The binder covers a largely helical surface of an Rx N-terminal domain-containing protein from Solanoideae, where exposed aromatic and aliphatic side chains lie among charged ones. The binder is a nanobody of 120 residues, numbered sequentially rather than by an antibody scheme. All structures described here, and every gain, loss or lack of change, are computed estimates rather than measurements.

Target sequence: MAYGAITCLMRTIHQSMELTGCDLQPFYEKLECLRAILEKPWKATDDVEALTSLEAEITELAYSAEDMIDLVSSKVFIAQNVEERSRSMWELLFVLEQALECIDSTMKQWMATSYRMKDLKVQTYLLPVYLNML

Starting nanobody: QVQLQESGGGLVQPGGSLRLSCAASGLTFSKPLISWYRQAPGKERELVATTELGYNFEQYADSVKGRFTISRDNAKNTVSLQMNSLKPEDTAVYYCNLRTRRGDDEDDYWGQGTQVTVSS

Here is the predicted structure of the unmutated complex.
Amino acid sequence: MAYGAITCLMRTIHQSMELTGCDLQPFYEKLECLRAILEKPWKATDDVEALTSLEAEITELAYSAEDMIDLVSSKVFIAQNVEERSRSMWELLFVLEQALECIDSTMKQWMATSYRMKDLKVQTYLLPVYLNML
Amino acid sequence: QVQLQESGGGLVQPGGSLRLSCAASGLTFSKPLISWYRQAPGKERELVATTELGYNFEQYADSVKGRFTISRDNAKNTVSLQMNSLKPEDTAVYYCNLRTRRGDDEDDYWGQGTQVTVSS
Repeated sequence: MAYGAITCLMRTIHQSMELTGCDLQPFYEKLECLRAILEKPWKATDDVEALTSLEAEITELAYSAEDMIDLVSSKVFIAQNVEERSRSMWELLFVLEQALECIDSTMKQWMATSYRMKDLKVQTYLLPVYLNML
Repeated sequence: QVQLQESGGGLVQPGGSLRLSCAASGLTFSKPLISWYRQAPGKERELVATTELGYNFEQYADSVKGRFTISRDNAKNTVSLQMNSLKPEDTAVYYCNLRTRRGDDEDDYWGQGTQVTVSS
């Protein structure tokens, strides 16, 4: 489930901060907001097949991101000089940025499938949470 | 077209201070890695300090830790290097370097350099 996958990714980011000393808190907090959006229950009128497919995509993205973060965090940890460490830290930030962009994009599709911009009630309830992630 | 302009170099006595600036122009939609390198006569260019404009990330060469401070102004796309307690060994041409990524592509840009001379 995407909620659990994002929770695991958040834990991996926290562990990476401890291992590398990189300040990854903005990524952690962004994922926390994205996870909260997934708590919306599906309506009987929602396109269940589409929502299920999008949640599976988020799950896959989150697990793939964890694998990459672990790999690059190891590179930061074993770096032998400041230039090597700086490059590995920059790679870690890049991997996180790319992963969150993909998850964010898929989340936007999830929201569009479940919510409409013309639905003012839905917009008022969920849009402020989404905007805080930005 | 990305352009980098260093400024702030000069002649200073040992123990003195200088503040270098690097202004980037032509940069869009990027969180670049911005670094200061230096090259003394007869030596290889070496990394001095680095920062990333999107995140609070700073790294320093051991030889300058505690004496040099990198800082950034993300609104102006500028990076400064405050150099305190300068030593004759800090004499070099200082270069601003900017690296960007777009997907798998990485671009690398260099300024023209600014001379720092620490001498009695």

At the start, all three CDR loops meet the target, and framework residues Tyr37 and Leu47 add contacts around target Glu83. Each candidate makes replacements in the nanobody and is compared with the best design so far, initially the starting one.

## Candidate 1

Lys31Ser/Thr50Val/Phe57Val/Arg101His alters all three loops. Lys31 forms a salt bridge with target Glu97, Thr50 touches target Ser86, Phe57 covers target Ser86, Met89 and Leu93, and Arg101 lies against target Trp90 and Phe94. The candidate ranks lower. It has no reliable modelled pose; shortening several contacting side chains may cost packing, but no single replacement can be blamed.

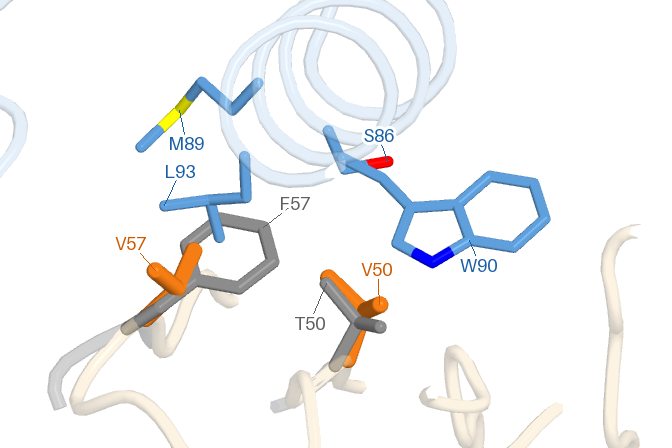
Phe57Val and Thr50Val near target Ser86, Met89, Trp90 and Leu93, with old side chains gray, new ones orange and target residues blue. Here and below, any dashes link polar atoms that lie close in one sampled model; the text goes by what most predictions agree on, which may be fewer bonds.

## Candidate 2

Arg99Phe replaces a CDR3 arginine that rests on target Trp90, close to the like charge of target Arg87. The change is predicted to be neutral and is not retained. Phe99 contacts both target residues, and the salt bridge to Arg87 passes from binder Glu106 to Asp108. Binder Gln59 loses its hydrogen bond to target Arg85, and binder Arg101 leaves Trp90, so losses may offset any relief of repulsion.

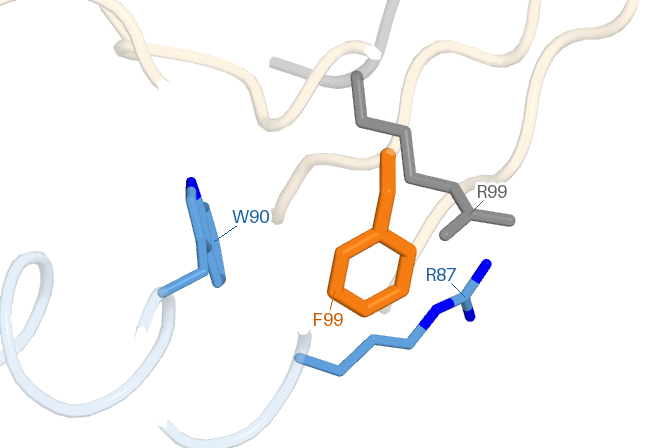
Arg99Phe beside target Arg87 and Trp90.

## Candidate 3

In Leu33Pro/Tyr55Val/Phe57His/Gly103Asn, the original Leu33 contacts target Trp90, and Tyr55 spans target Phe27, Leu93 and Glu97. Phe57 covers target Ser86, Met89 and Leu93, while Gly103 has no stable partner. Predicted affinity falls sharply. No dependable pose emerges, though smaller or more polar residues in CDR2 would plausibly cover the hydrophobic surface less well.

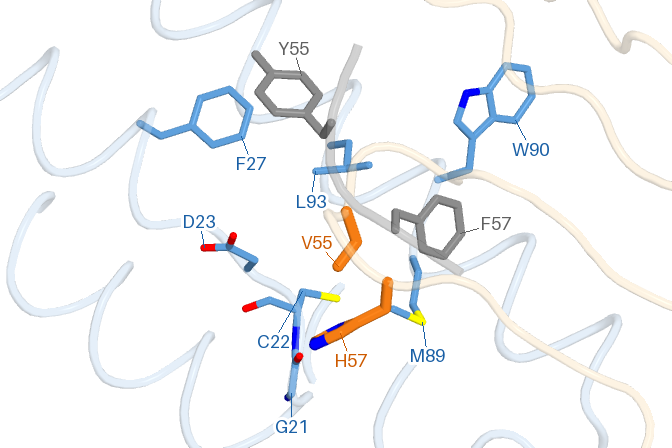
Tyr55Val and Phe57His, overlaid on the earlier pose, near target Phe27, Met89, Trp90 and Leu93.

## Candidate 4

Gln59Asn/Arg99Gly/Arg101Ser/Gly103Arg changes the glutamine that hydrogen-bonds to target Arg85, both arginines lying on target Trp90, and a glycine without steady contact. The set is predicted to be strongly deleterious. The binder cannot be placed with confidence. Glycine and serine offer little surface to a tryptophan ring, which is one possible cause among several.

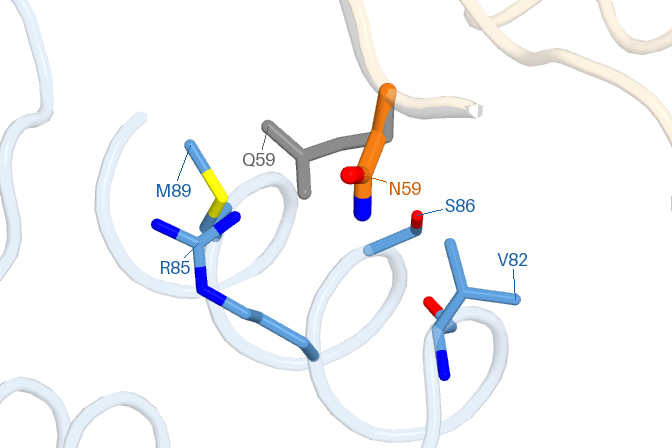
Gln59Asn, overlaid on the earlier pose, near target Val82, Arg85, Ser86 and Met89.

## Candidate 5

Arg101Leu acts alone on the CDR3 residue that lies across target Trp90 and Phe94, near target Arg87. This candidate ranks far lower, and its pose is uncertain. Although leucine is hydrophobic and removes a like charge, the site appears to prefer a long, positively charged side chain. Such a chain can lay its methylene groups along aromatic rings and may also attract their faces through its charge.

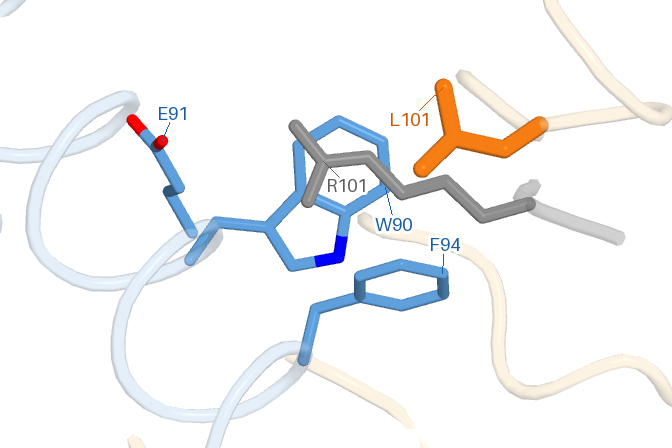
Arg101Leu near target Trp90, Glu91 and Phe94.

## Candidate 6

Phe57Trp/Arg99Asp/Arg101Leu/Gly103Leu enlarges the ring over target Met89 and Leu93, replaces both arginines on target Trp90, and adds bulk at the noncontacting Gly103. Predicted affinity falls steeply, with no well-defined complex. Arg101Leu could account for this by itself, so little is learned about the other replacements.

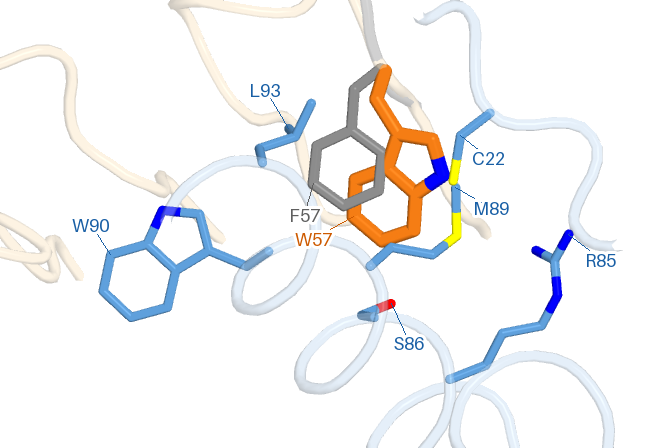
Phe57Trp, overlaid on the earlier pose, near target Ser86, Met89, Trp90 and Leu93.

## Candidate 7

Lys31Leu replaces the CDR1 lysine that lies against target Glu97 and forms a salt bridge with it. Predicted affinity rises markedly, and this becomes the best design so far. Leu31 nestles against target Leu93, Phe94 and Glu97, and its backbone hydrogen-bonds to target Trp90. Burying a branched hydrocarbon on this patch probably gains more than the salt bridge provided, since exposed ion pairs compete with water.

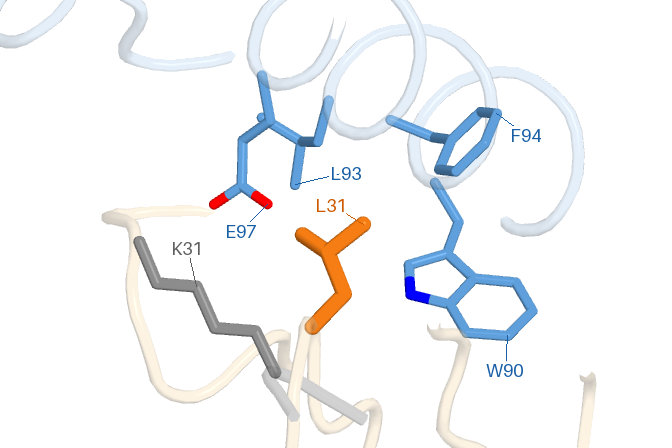
Lys31Leu among target Trp90, Leu93, Phe94 and Glu97.

## Candidate 8

Glu52Pro/Gln59His/Gly103Glu/Glu106Arg is made on the Leu31 design. There, Glu52 contacts target Leu93, Gln59 meets target Arg85 and Met89, Gly103 grazes target Phe94, and Glu106 pairs with target Arg87 while touching target Trp90. The candidate ranks much lower and lacks a trustworthy pose. Reversing the charge opposite Arg87 likely turns attraction into repulsion, although that effect is not isolated.

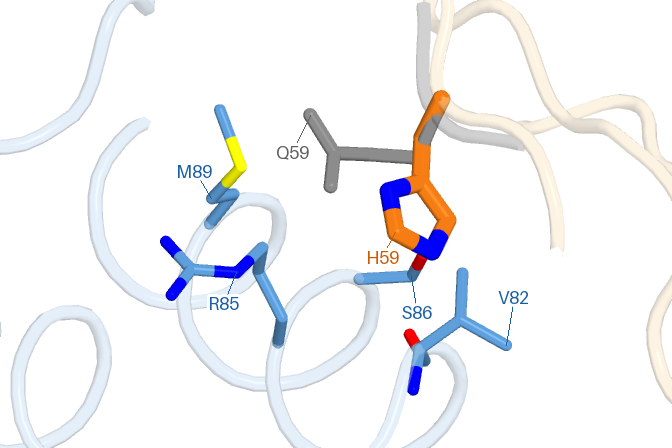
Gln59His, overlaid on the earlier pose, near target Val82, Arg85, Ser86 and Met89.

## Candidate 9

Leu31Asn/Phe57Leu/Arg101Leu/Gly103Ala involves three residues around target Phe94: Leu31 and Arg101 rest on it, and Gly103 brushes it. Phe57 contacts target Cys22, Met89 and Leu93. The combination is predicted to be highly deleterious. No reliable geometry is available, but Arg101Leu recurs, and a polar amide at binder position 31 probably suits the hydrophobic patch poorly.

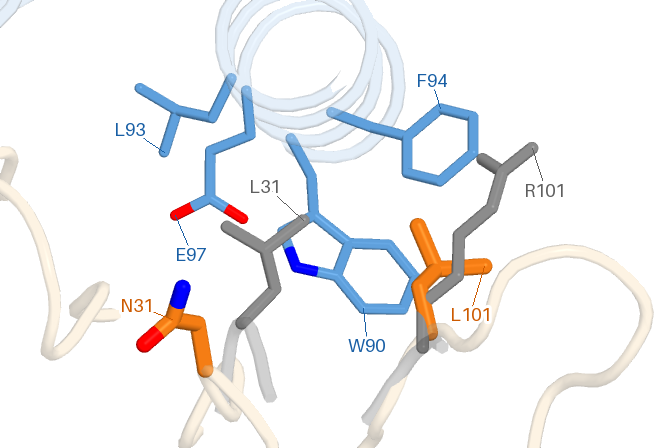
Leu31Asn and Arg101Leu, overlaid on the earlier pose, near target Trp90, Leu93, Phe94 and Glu97.

## Candidate 10

Ile34Met/Gly54Lys/Asn56Pro/Arg101Lys changes three residues without steady target contacts, together with the arginine on target Trp90 and Phe94. The candidate ranks higher, and all four replacements join Leu31 in the best design so far.

Lys54 forms a salt bridge with target Glu97, which lost its earlier lysine partner with Lys31Leu. Lys101 stays on both aromatic rings, preserving a long, cationic side chain. Pro56 lightly touches target Asp23 and may stiffen CDR2, while Met34 has no steady contact. The new ion pair is a plausible contributor, but the credit belongs to the group.

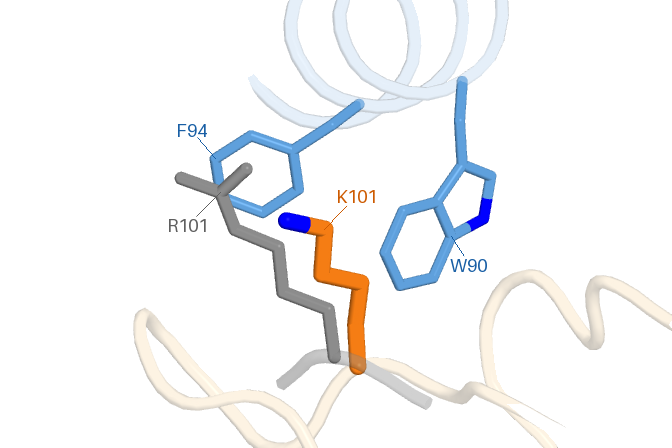
Arg101Lys beside target Trp90 and Phe94.

## Candidate 11

Glu52Asp/Phe57Leu/Arg99Leu/Asp104Tyr alters Glu52 on target Leu93, Phe57 on target Met89 and Leu93, Arg99 on target Trp90, and Asp104 at the edge of target Phe94. Predicted affinity falls. Asp52 and Leu57 keep the same partners, Leu99 adds target Arg87, and Tyr104 settles on Phe94. However, binder Leu31, Tyr55 and Gln59 lose packing against target Glu97, Pro26 and Arg85, respectively, which may reflect a looser overall fit.

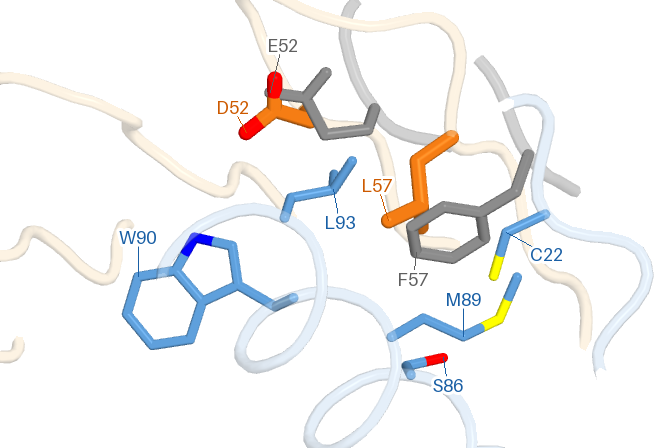
Phe57Leu and Glu52Asp near target Ser86, Met89, Trp90 and Leu93.

## Candidate 12

Thr100His replaces a CDR3 residue that only skims target Trp90. Predicted affinity is essentially unchanged, and the threonine stays. His100 makes equally marginal contact, while binder Leu31 loses its packing on Trp90. Position 100 seems too peripheral for a ring to add much.

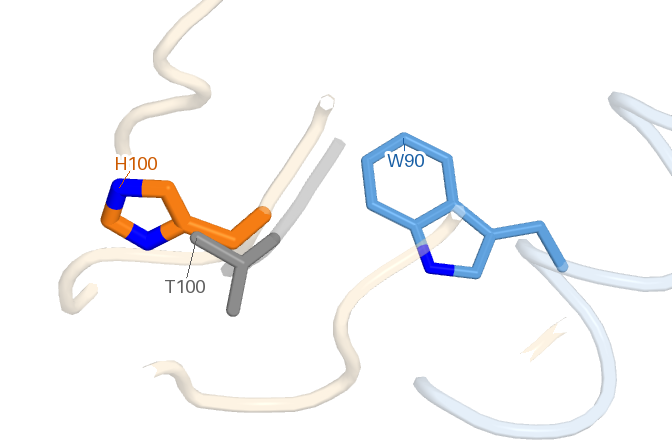
Thr100His beside target Trp90.

## Candidate 13

Glu52Asp/Phe57Met/Arg99Leu/Lys101Arg changes two CDR2 residues on target Leu93 and two CDR3 residues on target Trp90. The set is predicted to be deleterious. Each position keeps its packing partners and Leu99 also reaches target Arg87, while binder Leu31 slips off target Glu97. These contacts do not explain the decline well. Glu52Asp and Arg99Leu are shared with candidate 11, making them suspects, but neither is tested alone.

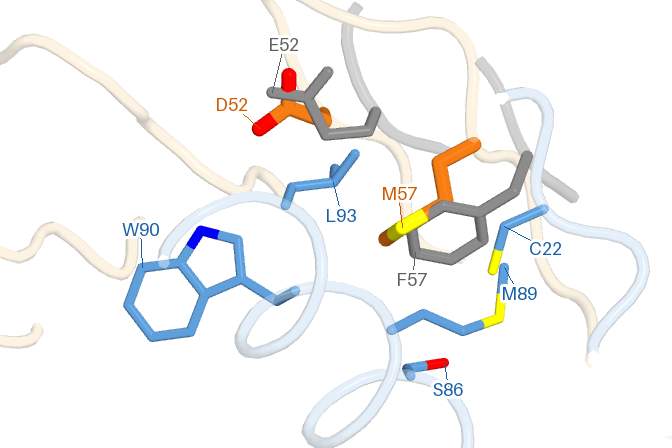
Phe57Met and Glu52Asp near target Ser86, Met89, Trp90 and Leu93.

## Candidate 14

Gln59Lys replaces the CDR2 amide that hydrogen-bonds to target Arg85 and lies against it and target Met89. With this single change, predicted affinity falls sharply. The pose is unresolved, but lysine cannot accept a hydrogen bond and would bring positive charge close to Arg85. Repulsion is a likely factor, since losing the hydrogen bond is tolerated in candidate 2.

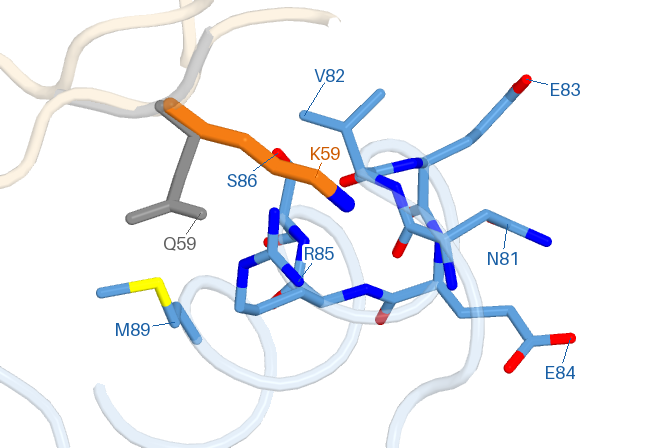
Gln59Lys, overlaid on the earlier pose, near target Val82, Arg85, Ser86 and Met89.

## Candidate 15

In Phe29Pro/Ser30Gly/Phe57Met/Thr100Tyr, the original Phe29 has no steady partner, Ser30 and Thr100 graze target Glu97 and Trp90, respectively, and Phe57 covers target Met89 and Leu93. The candidate ranks about level and is not carried forward. Met57 keeps both partners and adds target Ser86, suggesting that a flexible hydrophobic chain can stand in for the ring. Pro29 and Gly30 make no steady contact, and Tyr100 remains marginal. Binder Leu31 again leaves Glu97, so that loss alone is unlikely to explain the declines in candidates 11 and 13.

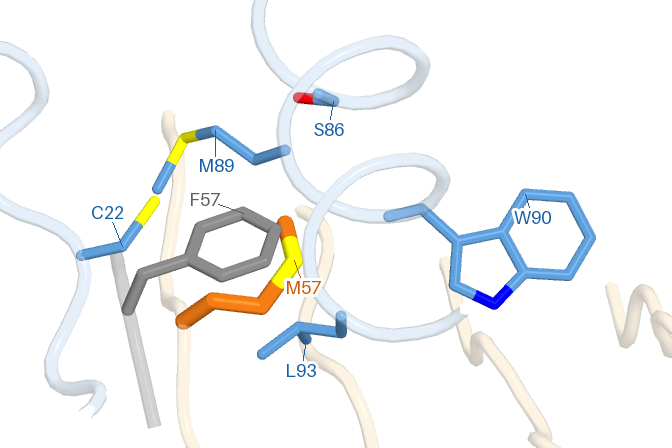
Phe57Met near target Ser86, Met89, Trp90 and Leu93.

## Candidate 16

Thr50Tyr enlarges a CDR2 residue that is only lightly in contact with target Ser86. The replacement is predicted to be strongly deleterious and yields no credible pose. A tyrosine ring probably lacks room between the nanobody and the target helix; a faint contact need not mean there is space to fill.

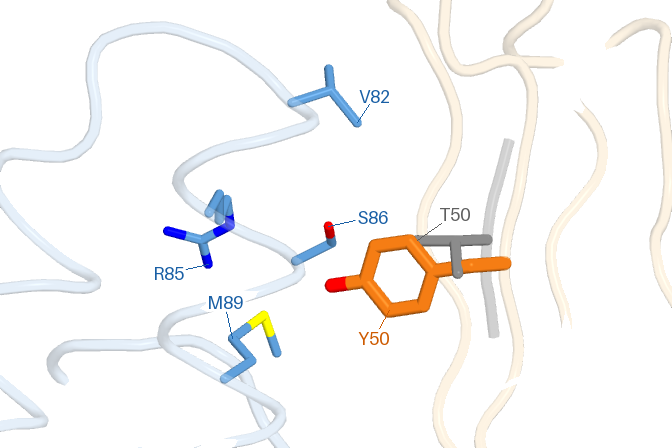
Thr50Tyr near target Val82, Arg85, Ser86 and Met89.

## Candidate 17

Ser30Lys/Leu31Ala/Phe57Gly/Glu106Asp changes Ser30 beside target Glu97, Leu31 on target Trp90, Leu93, Phe94 and Glu97, Phe57 on target Met89 and Leu93, and Glu106, the partner of target Arg87. The candidate ranks far lower. Its placement is uncertain, but alanine and glycine would strip away much of the hydrophobic cover around Leu93, a likely though unisolated cause.

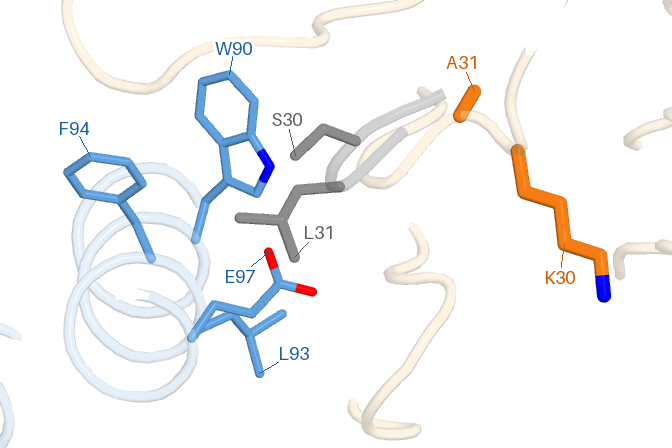
Leu31Ala and Ser30Lys, overlaid on the earlier pose, near target Trp90, Leu93, Phe94 and Glu97.

## Final design and target preferences

The best design overall is candidate 10, which carries Lys31Leu/Ile34Met/Gly54Lys/Asn56Pro/Arg101Lys. It ranks far higher than the start, and its interface is modelled with moderate confidence.

Final nanobody: QVQLQESGGGLVQPGGSLRLSCAASGLTFSLPLMSWYRQAPGKERELVATTELKYPFEQYADSVKGRFTISRDNAKNTVSLQMNSLKPEDTAVYYCNLRTKRGDDEDDYWGQGTQVTVSS

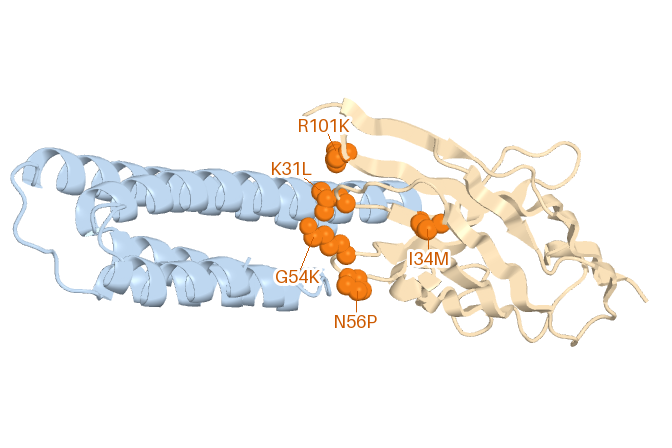
The whole final complex, with the target pale blue, the binder pale orange and side chains that differ from the start as orange spheres.

The predictions favor close coverage of target Met89, Trp90, Leu93 and Phe94. Leucine at binder position 31 gives the clearest gain, and position 101 suits a long, positive side chain, lysine or arginine. Position 57 appears to want a sizeable hydrophobic residue, phenylalanine or possibly methionine. Binder Leu33, Glu52, Tyr55 and Arg99 complete this cover, although position 99 also tolerates phenylalanine.

Around that patch, the favored design complements the target's charges. Binder Lys54 and Tyr55 engage target Glu97, binder Glu106 pairs with target Arg87, and neutral Gln59 hydrogen-bonds to target Arg85. In the framework, Tyr37 hydrogen-bonds to target Glu83 and Leu47 rests on target Val82 and Glu83, though neither is varied.

The predictions argue most directly against leucine at binder position 101, lysine at 59 and tyrosine at 50. Combined replacements also caution against small or polar residues at 31 and 57, and against positive charge at 106.